Engineer: The target is the photosystem II reaction center Psb28 protein from Guillardia theta: MAVIQFIQGVNEDVIPDVRLTRSRDGSTGTATFRFANPKVLEAQSSVKGNITGMYLIDEEGQLVTRDVNARFVNGKPQGIEAVYIMQSKEDWDRFMRFMERYSEDNGLSFTKANNS

The starting antibody Fv, with heavy (HC) and light (LC) chains each numbered sequentially, is: VH: EVQLVESGGGLVQPGGSLRLSCAASGFTISDLYMNWVRQAPGKGLEWVGEIVYNANVITTHYAESVKGRFTISRDDSKNSLYLQMNSLKTEDTAVYYCARLKDNEFYFGSEKPEYIPWGQGTTVTVSS VL: DIVMTQTPLSLSVTPGQPASISCKSSQSLELDEDETYLNWVLQKPGQSPQRLIYEASNRDSGVPDRFSGSGSGTDFTLKISRVEAEDVGVYYCMQALEGNTFGQGTKLEIK

Structure prediction before any mutation:
């Protein structure tokens, strides 16, 4: 079971689009998650507390980023963009295992962008 | 919708300087490899250099013909790429394009990458 | 520095006939994860360049299926199964492994 949380213990049910880029030698990578109208931002949410980051949780543990930004239109929150940075081939491989599990659990398509 | 627009070309004397701009619209240039490519009159395409911002690191690489004279930079707040050209030579005369030349992206979800067409270019003429 | 060598440099083809362009690199364009850093670019007369093929064999969106790319390592080929008048232009191979380098270009003309 792989889940994403913005507040510890509270699963985010909205499925993001995720774009990954990788350095030429594979030593670094960046993943950008984009959530449209995530449940954590709904006004009637019973969630107590502030968004502290984005937590990627699976059977191997959790991955965390604090680079989480709300997106606003006309002063109202419309989405979340979160950036997860990988600084080694090991980090990349670990992140990819999470994404494969999360994608399988949620029916996401994976596309290796050898296309533009 | 998705486009790159180059500007800032013109006539300059040898030894002079010029700064080219490339404005992106319909996409964000943040962690993409962005490139300058030039084409001298009647000649083939020649790569000038690249810039990427990935994992909080800015990396640039240049062709030997321009190394030390040209500098690529970007301004994320303007979604723009720049080429500062110093110590210009007559052989730098060309149409200059900005372009995305490398695909090393992976996608999960319904979003897919769009091909980013080359701009129309901006002409630099280096002449006495 | 990776050198890209194209042959032929000029090609005159009767419409409906096939065309083939060879591209050779001075070193392998493949890296650890089976990625091939070879692209094909077309510049039609009076136009900006456009990419046709990425990673040696994958057509970009909107590229007709009469275009096909093949090859690996240091040897690559672009084929056009039935040349049409709109295919006129200069075809470049381009490596993206270490910096970027274009071949000299192959001018395709209709006979």
């Amino acid at each position: 079971m792989a889940v994403i949380q913005f507040i510890q213990g509270v699963n985010e049910d909205v499925i993001p689009d995720v774009r990954l880029t990788r350095s030429r030698d594979g030593s670094t990578g960046t993943a950008t998650f984009r959530f449209a109208n995530p449940k954590v931002l709904e006004a009637q949410s019973s969630v107590k507390g502030n968004i502290t980051g984005m937590y990627l949780i699976d059977e191997e543990g959790q991955l965390v980023t604090r680079d989480v930004n709300a997106r606003f239109v006309n002063g109202k929150p419309q989405g979340i963009e979160a950036v997860y940075i990988m600084q080694s081939k090991e980090d990349w491989d670990r992140f990819m295992r999470f994404m494969e599990r999360y994608s399988e659990d949620n029916g996401l398509s994976f596309t290796k962008a050898n296309n533009s | 919708e998705v486009q790159l627009v180059e500007s800032g070309g013109g006539l300059v004397q040898p030894g002079g300087s010029l700064r080219l701009s490339c404005a992106a619209s319909g996409f964000t240039i943040s962690d993409l490899y962005m490139n300058w490519v030039r084409q001298a009159p009647g000649k083939g395409l020649e790569w000038v250099g690249e810039i990427v911002y990935n994992a909080n690191v800015i990396t640039t690489h240049y062709a030997e013909s321009v190394k030390g004279r040209f500098t690529i930079s970007r301004d994320d707040s303007k979604n723009s790429l720049y080429l500062q050209m110093n110590s210009l030579k007559t052989e730098d005369t060309a149409v200059y394009y900005c372009a995305r030349l490398k695909d090393n992206e992976f996608y999960f979800g319904s979003e897919k990458p769009e091909y980013i067409p080359w701009g129309q270019g901006t002409t630099v003429t280096v002449s006495s | 520095d990776i050198v890209m060598t194209q042959t032929p440099l000029s090609l005159s083809v009767t419409p409906g006939q096939p065309a083939s362009i060879s591209c050779k690199s001075s070193q392998s364009l493949e890296l650890d994860e089976d990625e091939t850093y070879l692209n094909w670019v077309l510049q039609k007369p009076g136009q900006s360049p456009q990419r046709l093929i990425y990673e040696a064999s994958n057509r970009d969106s909107g590229v007709p299926d009469r275009f096909s790319g093949s090859g690996s390592g240091t040897d690559f080929t672009l084929k056009i199964s039935r040349v049409e008048a709109e295919d006129v232009g200069v075809y470049y191979c381009m490596q993206a492994l270490e910096g970027n380098t274009f071949g000299q270009g192959t001018k395709l003309e209709i006979k």

Analyst: Every structure and binding effect here comes from a model's prediction, not from measurement.

Engineer: What does E to W at HC position 105 do? The glutamate forms a salt bridge with target R19, touches T21 and pairs backbones with A113.

Analyst: The modelled interface deteriorates. Tryptophan keeps the backbone bond and lies against all three residues, but a bulky, neutral ring probably suits this polar patch less well.

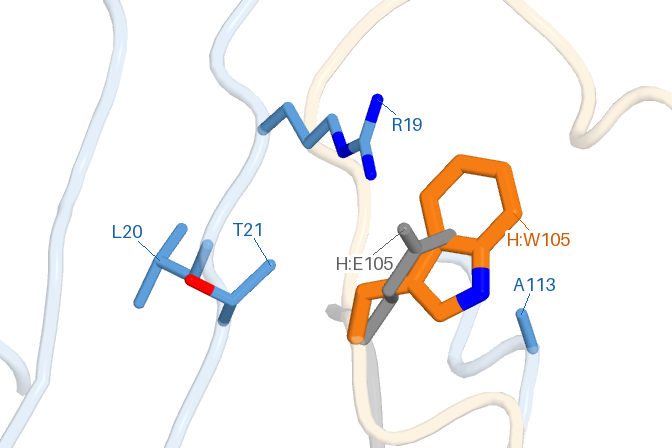
E to W at HC position 105, with the old side chain gray, the new one orange, and target R19, T21 and A113 blue. The close-ups each come from a single predicted structure, whose polar contacts are dashed; the text counts only contacts that most of the models share.

Engineer: HC F108 pairs backbones with target V18 and nestles among V18, L20, M96, M99, S103 and F110. What about F to I there?

Analyst: It is predicted to bind far worse. No reliable pose emerges, so I can only infer that the shorter, branched isoleucine cannot fill this largely hydrophobic pocket as the ring does.

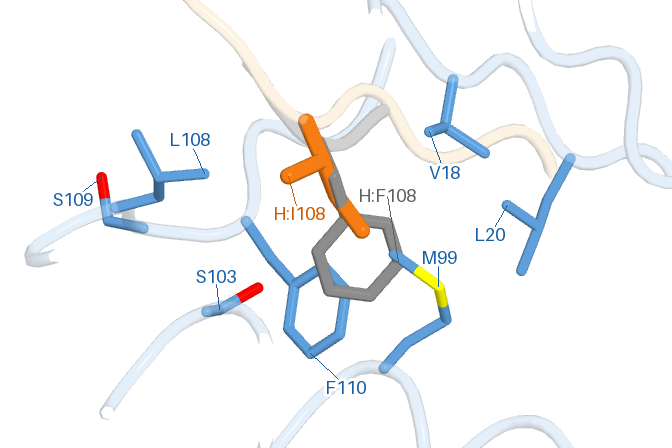
F to I at HC position 108, with target V18, L20, M99 and F110.

Engineer: Take F to Y at HC position 106, D to F at LC position 60 and G to L at LC position 99. HC F106 touches target L20, W92, F110 and K112, LC D60 has no stable partner, and the LC G99 backbone bonds to target R24.

Analyst: This candidate outperforms the start in silico and becomes the incumbent. HC Y106 and LC L99 preserve the old contacts, while LC F60 reaches target N114. That added packing may help, though no swap is isolated.

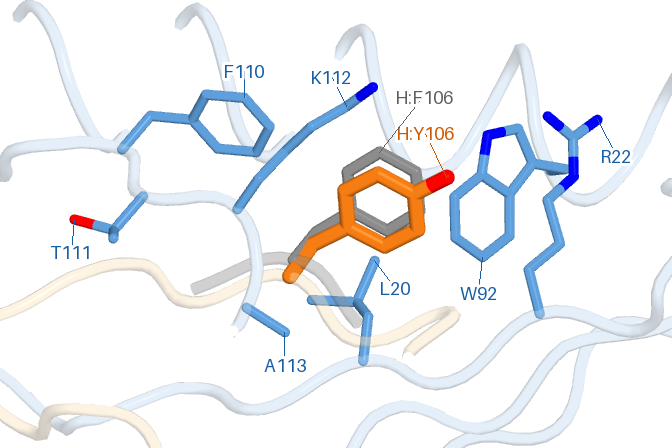
F to Y at HC position 106, with target L20, W92, F110 and K112.

Engineer: Now the HC gets Y to D at position 33, N to Q at position 104 and Y to L at position 106. The old residues contact, respectively, target S23 and R24, target R22 and S23, and the pocket by target W92.

Analyst: The modelled interface deteriorates sharply, and the pose shifts. HC D33 loses its hold, HC Q104 moves to target R19 and T21, and HC L106 gains target M96 but loses F110 and K112. Several anchors probably weaken together.

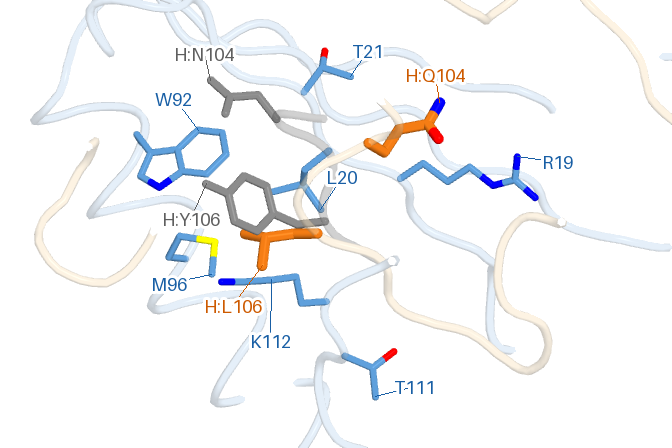
Y to L at HC position 106 and N to Q at HC position 104, with target R19, L20, T21 and W92.

Engineer: What about D to N at HC position 31, where aspartate forms a salt bridge with target R19?

Analyst: It is predicted to bind better and is carried forward. Asparagine gives up the bridge and settles against target T21 and T30. A neutral amide may sit more comfortably beside these threonines.

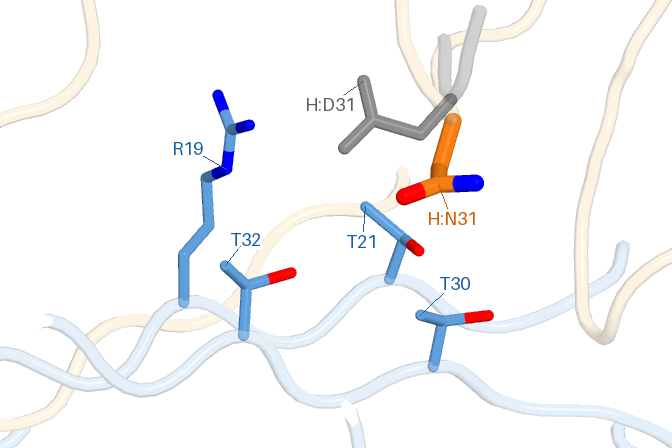
D to N at HC position 31, with target R19, T21 and T30.

Engineer: Next in the HC are N to Y at position 104, E to S at position 105 and Y to L at position 106. In that order, they currently bond to target R22, bridge to R19 and fill the W92 pocket.

Analyst: The candidate underperforms in silico. HC Y104 turns to target R24, HC S105 bonds to target L20 and T21, and HC L106 loses target W92 and F110. A less well filled pocket is plausible, but the swaps cannot be separated.

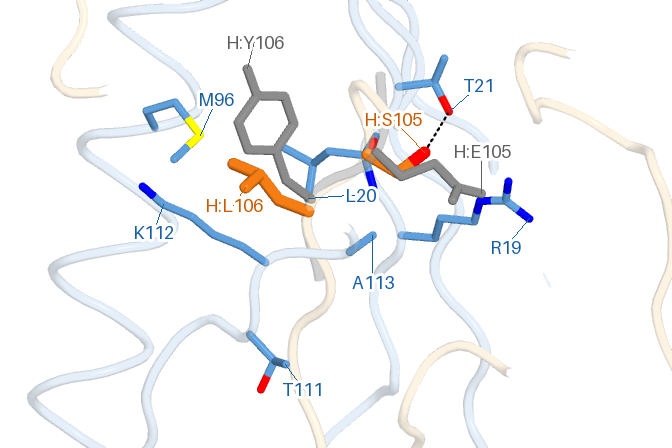
Y to L at HC position 106 and E to S at HC position 105, with target R19, L20, T21 and K112.

Engineer: HC N54 hydrogen-bonds to target T21 and T30 and rests on G29. How does N to I at that position fare?

Analyst: Predicted binding is about the same, so the incumbent stays. Isoleucine lies against target T21, R22, S23, T28 and G29, perhaps making up in packing what it loses in hydrogen bonds.

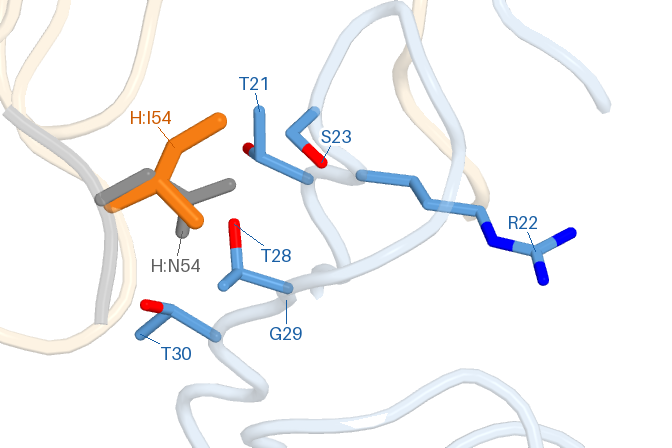
N to I at HC position 54, with target T21, S23, T28 and G29.

Engineer: And K to L at HC position 102 with E to D at LC position 33? The lysine leans on target R24, while the glutamate makes no lasting contact.

Analyst: The candidate ties in silico and is not kept. Leucine still touches target R24 and adds a backbone bond to N115, while LC D33 stays unengaged. The lysine's charge appears dispensable.

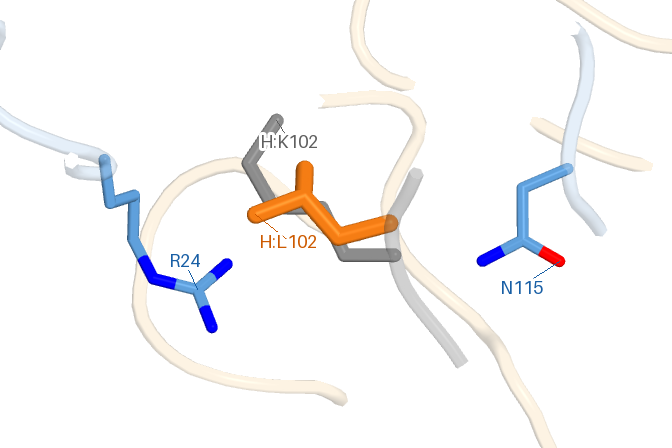
K to L at HC position 102, with target R24 and N115.

Engineer: Consider N to T at HC position 54, which bonds to target T21 and T30, plus N to D at LC position 100, which only grazes target R24.

Analyst: The pair is predicted to bind much worse, even though LC D100 forms a salt bridge with target R24. HC T54 moves its hydrogen bonding to target T28. Either that change or the cost of burying another charge could be responsible.

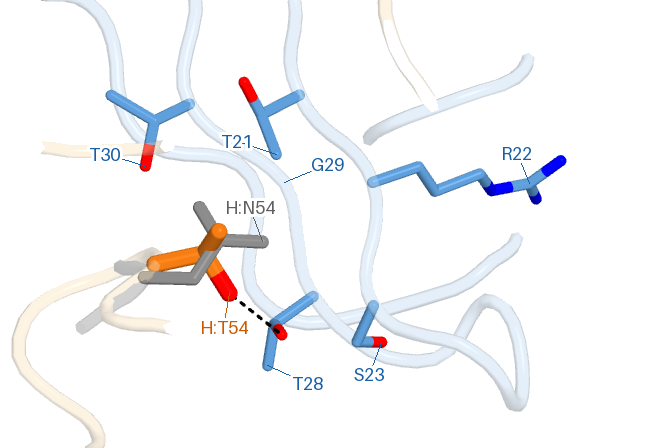
N to T at HC position 54, with target T21, T28, G29 and T30.

Engineer: HC G109 pairs backbones with target S109. What happens with G to S at HC position 109?

Analyst: It underperforms heavily in silico. Serine keeps the pairing and bonds to target D17, but neighbouring HC S110 loses its backbone bond to that aspartate. The loop may need glycine's small size or conformational freedom here.

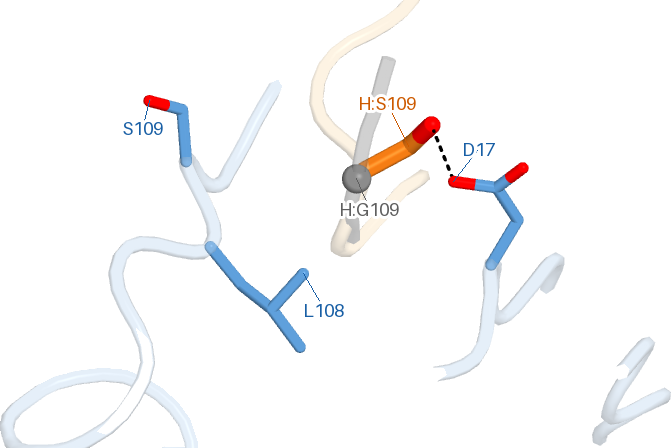
G to S at HC position 109, with target D17, L108 and S109.

Engineer: Another candidate has N to T at HC position 31, E to I at HC position 105 and Y to N at LC position 54. On the target, the asparagine touches T21 and T30, the glutamate R19 and A113, and the tyrosine N114 and N115.

Analyst: The modelled interface deteriorates. HC T31 bonds to target R19, HC I105 trades its salt bridge for packing against target T21 and A113, and LC N54 holds target N114 but not N115. Lost polar contacts may contribute, with no single swap clearly at fault.

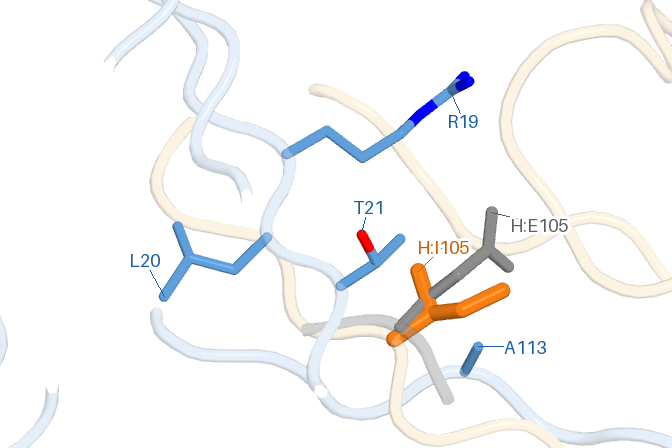
E to I at HC position 105, with target R19, T21 and A113.

Engineer: What about N to Y at HC position 54 alone, replacing the amide that bonds to target T21 and T30?

Analyst: That is predicted to bind far worse. Tyrosine makes extensive contact from target T21 to S23 and T28 to T30, but HC N31 loses target T21 and HC Y33 loses its bond to target R24. The large ring probably crowds its neighbours.

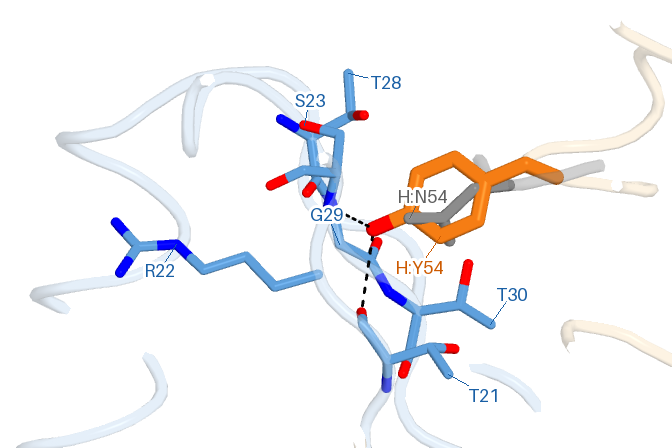
N to Y at HC position 54, with target T21, S23, T28 and T30.

Engineer: Suppose the HC takes E to Y at position 50, N to Q at position 54 and G to L at position 109. Those residues respectively bridge to target R24, bond to T21 and T30, and pair with S109.

Analyst: The candidate underperforms by a wide margin in silico, and its placement is too uncertain to read contacts. Replacing the glycine is a suspect, given the serine result, though the other swaps could also matter.

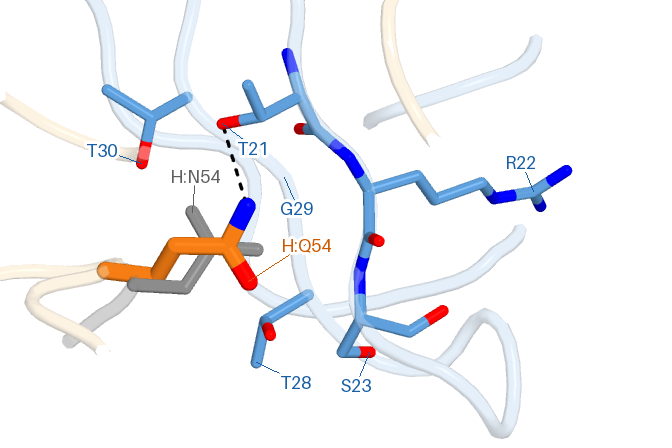
N to Q at HC position 54, with target T21, G29 and T30.

Engineer: How about I to L at HC position 58 with K to L at HC position 102? The isoleucine has no consistent target partner, and the lysine touches target R24.

Analyst: The modelled interface improves slightly, and both swaps join the incumbent. The contacts are essentially unchanged and do not explain it. Removing a positive charge beside target R24 might help, but that swap gave only a tie in its earlier pairing.

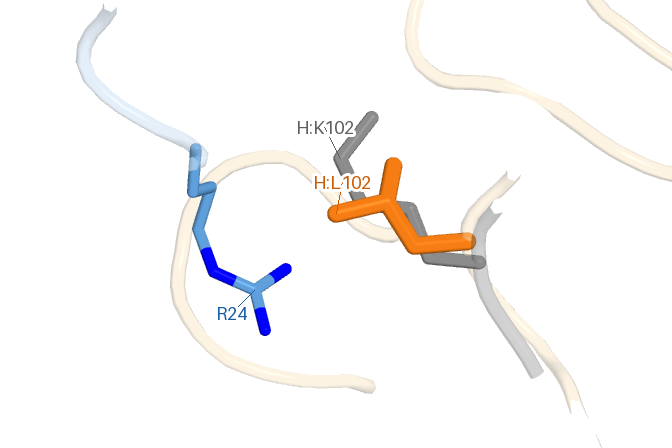
K to L at HC position 102, with target R24.

Engineer: Next are N to D at HC position 31 and N to H at HC position 54. Both asparagines contact target T21 and T30.

Analyst: Predicted binding holds level, and the incumbent stays. HC D31 regains the bridge to target R19, while HC H54 bonds to target T21 and T28. HC A55 loses its bond to target T30, so gains and losses may cancel.

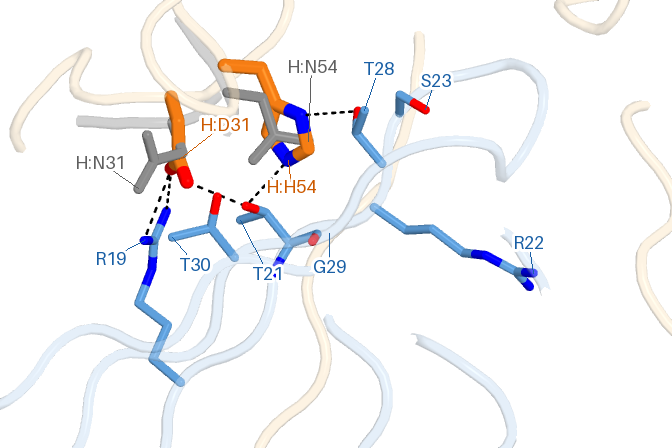
N to H at HC position 54 and N to D at HC position 31, with target R19, T21 and T28.

Engineer: And with those same asparagines beside target T21 and T30, N to D at HC position 31 plus N to E at HC position 54?

Analyst: It draws with the incumbent in silico and is set aside. HC D31 bridges to target R19, and HC E54 preserves the bonds to target T21 and T30. Glutamate seems able to stand in for the amide in this pairing.

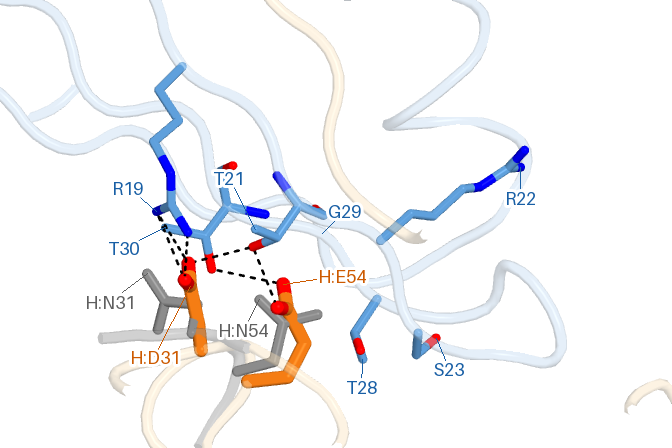
N to E at HC position 54 and N to D at HC position 31, with target R19, T21 and T30.

Engineer: LC L99 bonds to target R24 through its backbone. What does L to W there do?

Analyst: The modelled interface is no better or worse, so leucine stays. Tryptophan makes the same backbone bond, which presumably depends little on the side chain.

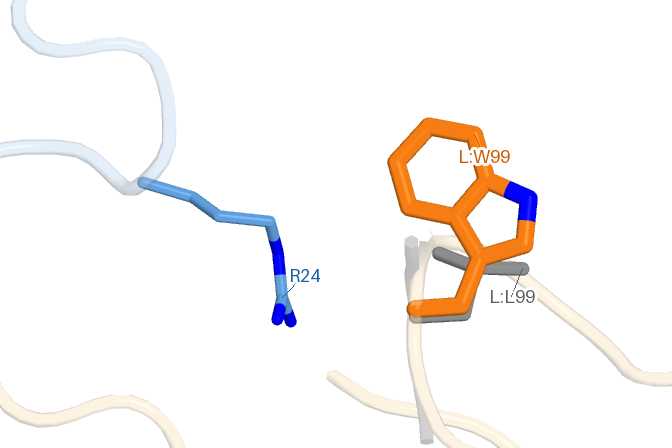
L to W at LC position 99, with target R24.

Engineer: Take E to S at HC position 114, I to N at HC position 116 and D to G at LC position 34. The glutamate just brushes target S116, and the others have no regular contact.

Analyst: Predicted binding hardly moves, and the swaps are dropped. HC S114 bonds to target S116 and HC N116 to target N115, while LC G34 stays out of contact. Bonds to the target's tail may merely replace bonds to water.

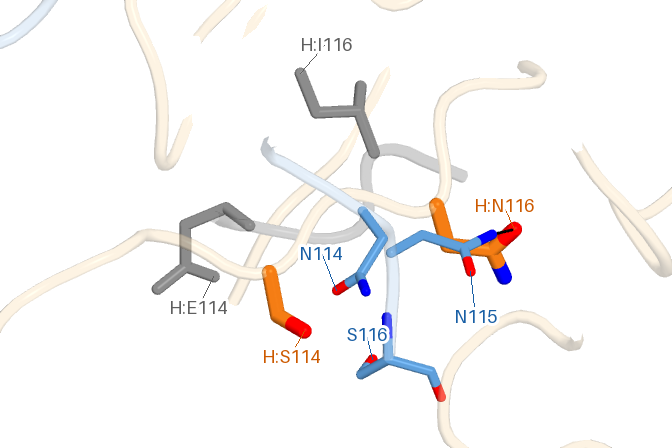
E to S at HC position 114 and I to N at HC position 116, with target N114, N115 and S116.

Engineer: Which design is best overall?

Analyst: The incumbent, predicted to bind far better than the start, with a confidently modelled interface. It carries HC N31, L58, L102 and Y106, plus LC F60 and L99: VH: EVQLVESGGGLVQPGGSLRLSCAASGFTISNLYMNWVRQAPGKGLEWVGEIVYNANVLTTHYAESVKGRFTISRDDSKNSLYLQMNSLKTEDTAVYYCARLLDNEYYFGSEKPEYIPWGQGTTVTVSS VL: DIVMTQTPLSLSVTPGQPASISCKSSQSLELDEDETYLNWVLQKPGQSPQRLIYEASNRFSGVPDRFSGSGSGTDFTLKISRVEAEDVGVYYCMQALELNTFGQGTKLEIK

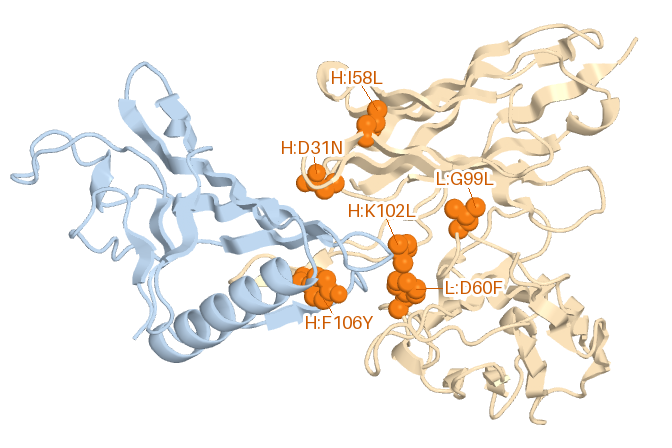
The final complex, with the target pale blue, the binder pale orange and the changed side chains as orange spheres.

Engineer: So what does this target want from a binder?

Analyst: The predictions favor an HC loop whose positions 104 to 109 pair backbones with two target strands, V18 to R22 and S109 to A113. They favor phenylalanine at HC 108 among the target's methionines, an aromatic at HC 106 beside target W92, and glycine at HC 109. Glutamate is preferred at HC 105, although its bridge to target R19 is absent from the final model.

Around that core, HC Y33 and E50 hold target R24, LC E35 and E55 offer negative charges to target K112, and LC Y54 and F60 lay rings against the target's tail, though none is tested alone. Near target T21 and T30, the predictions favor asparagine at HC 31 and tolerate several medium-sized side chains at HC 54.

They argue against tyrosine at HC 54, trading the core aromatics for aliphatic residues, and adding a side chain at HC 109. Extra hydrogen bonds or salt bridges bring no dependable predicted gain, so preserving the backbone pairing and the filled pockets comes first.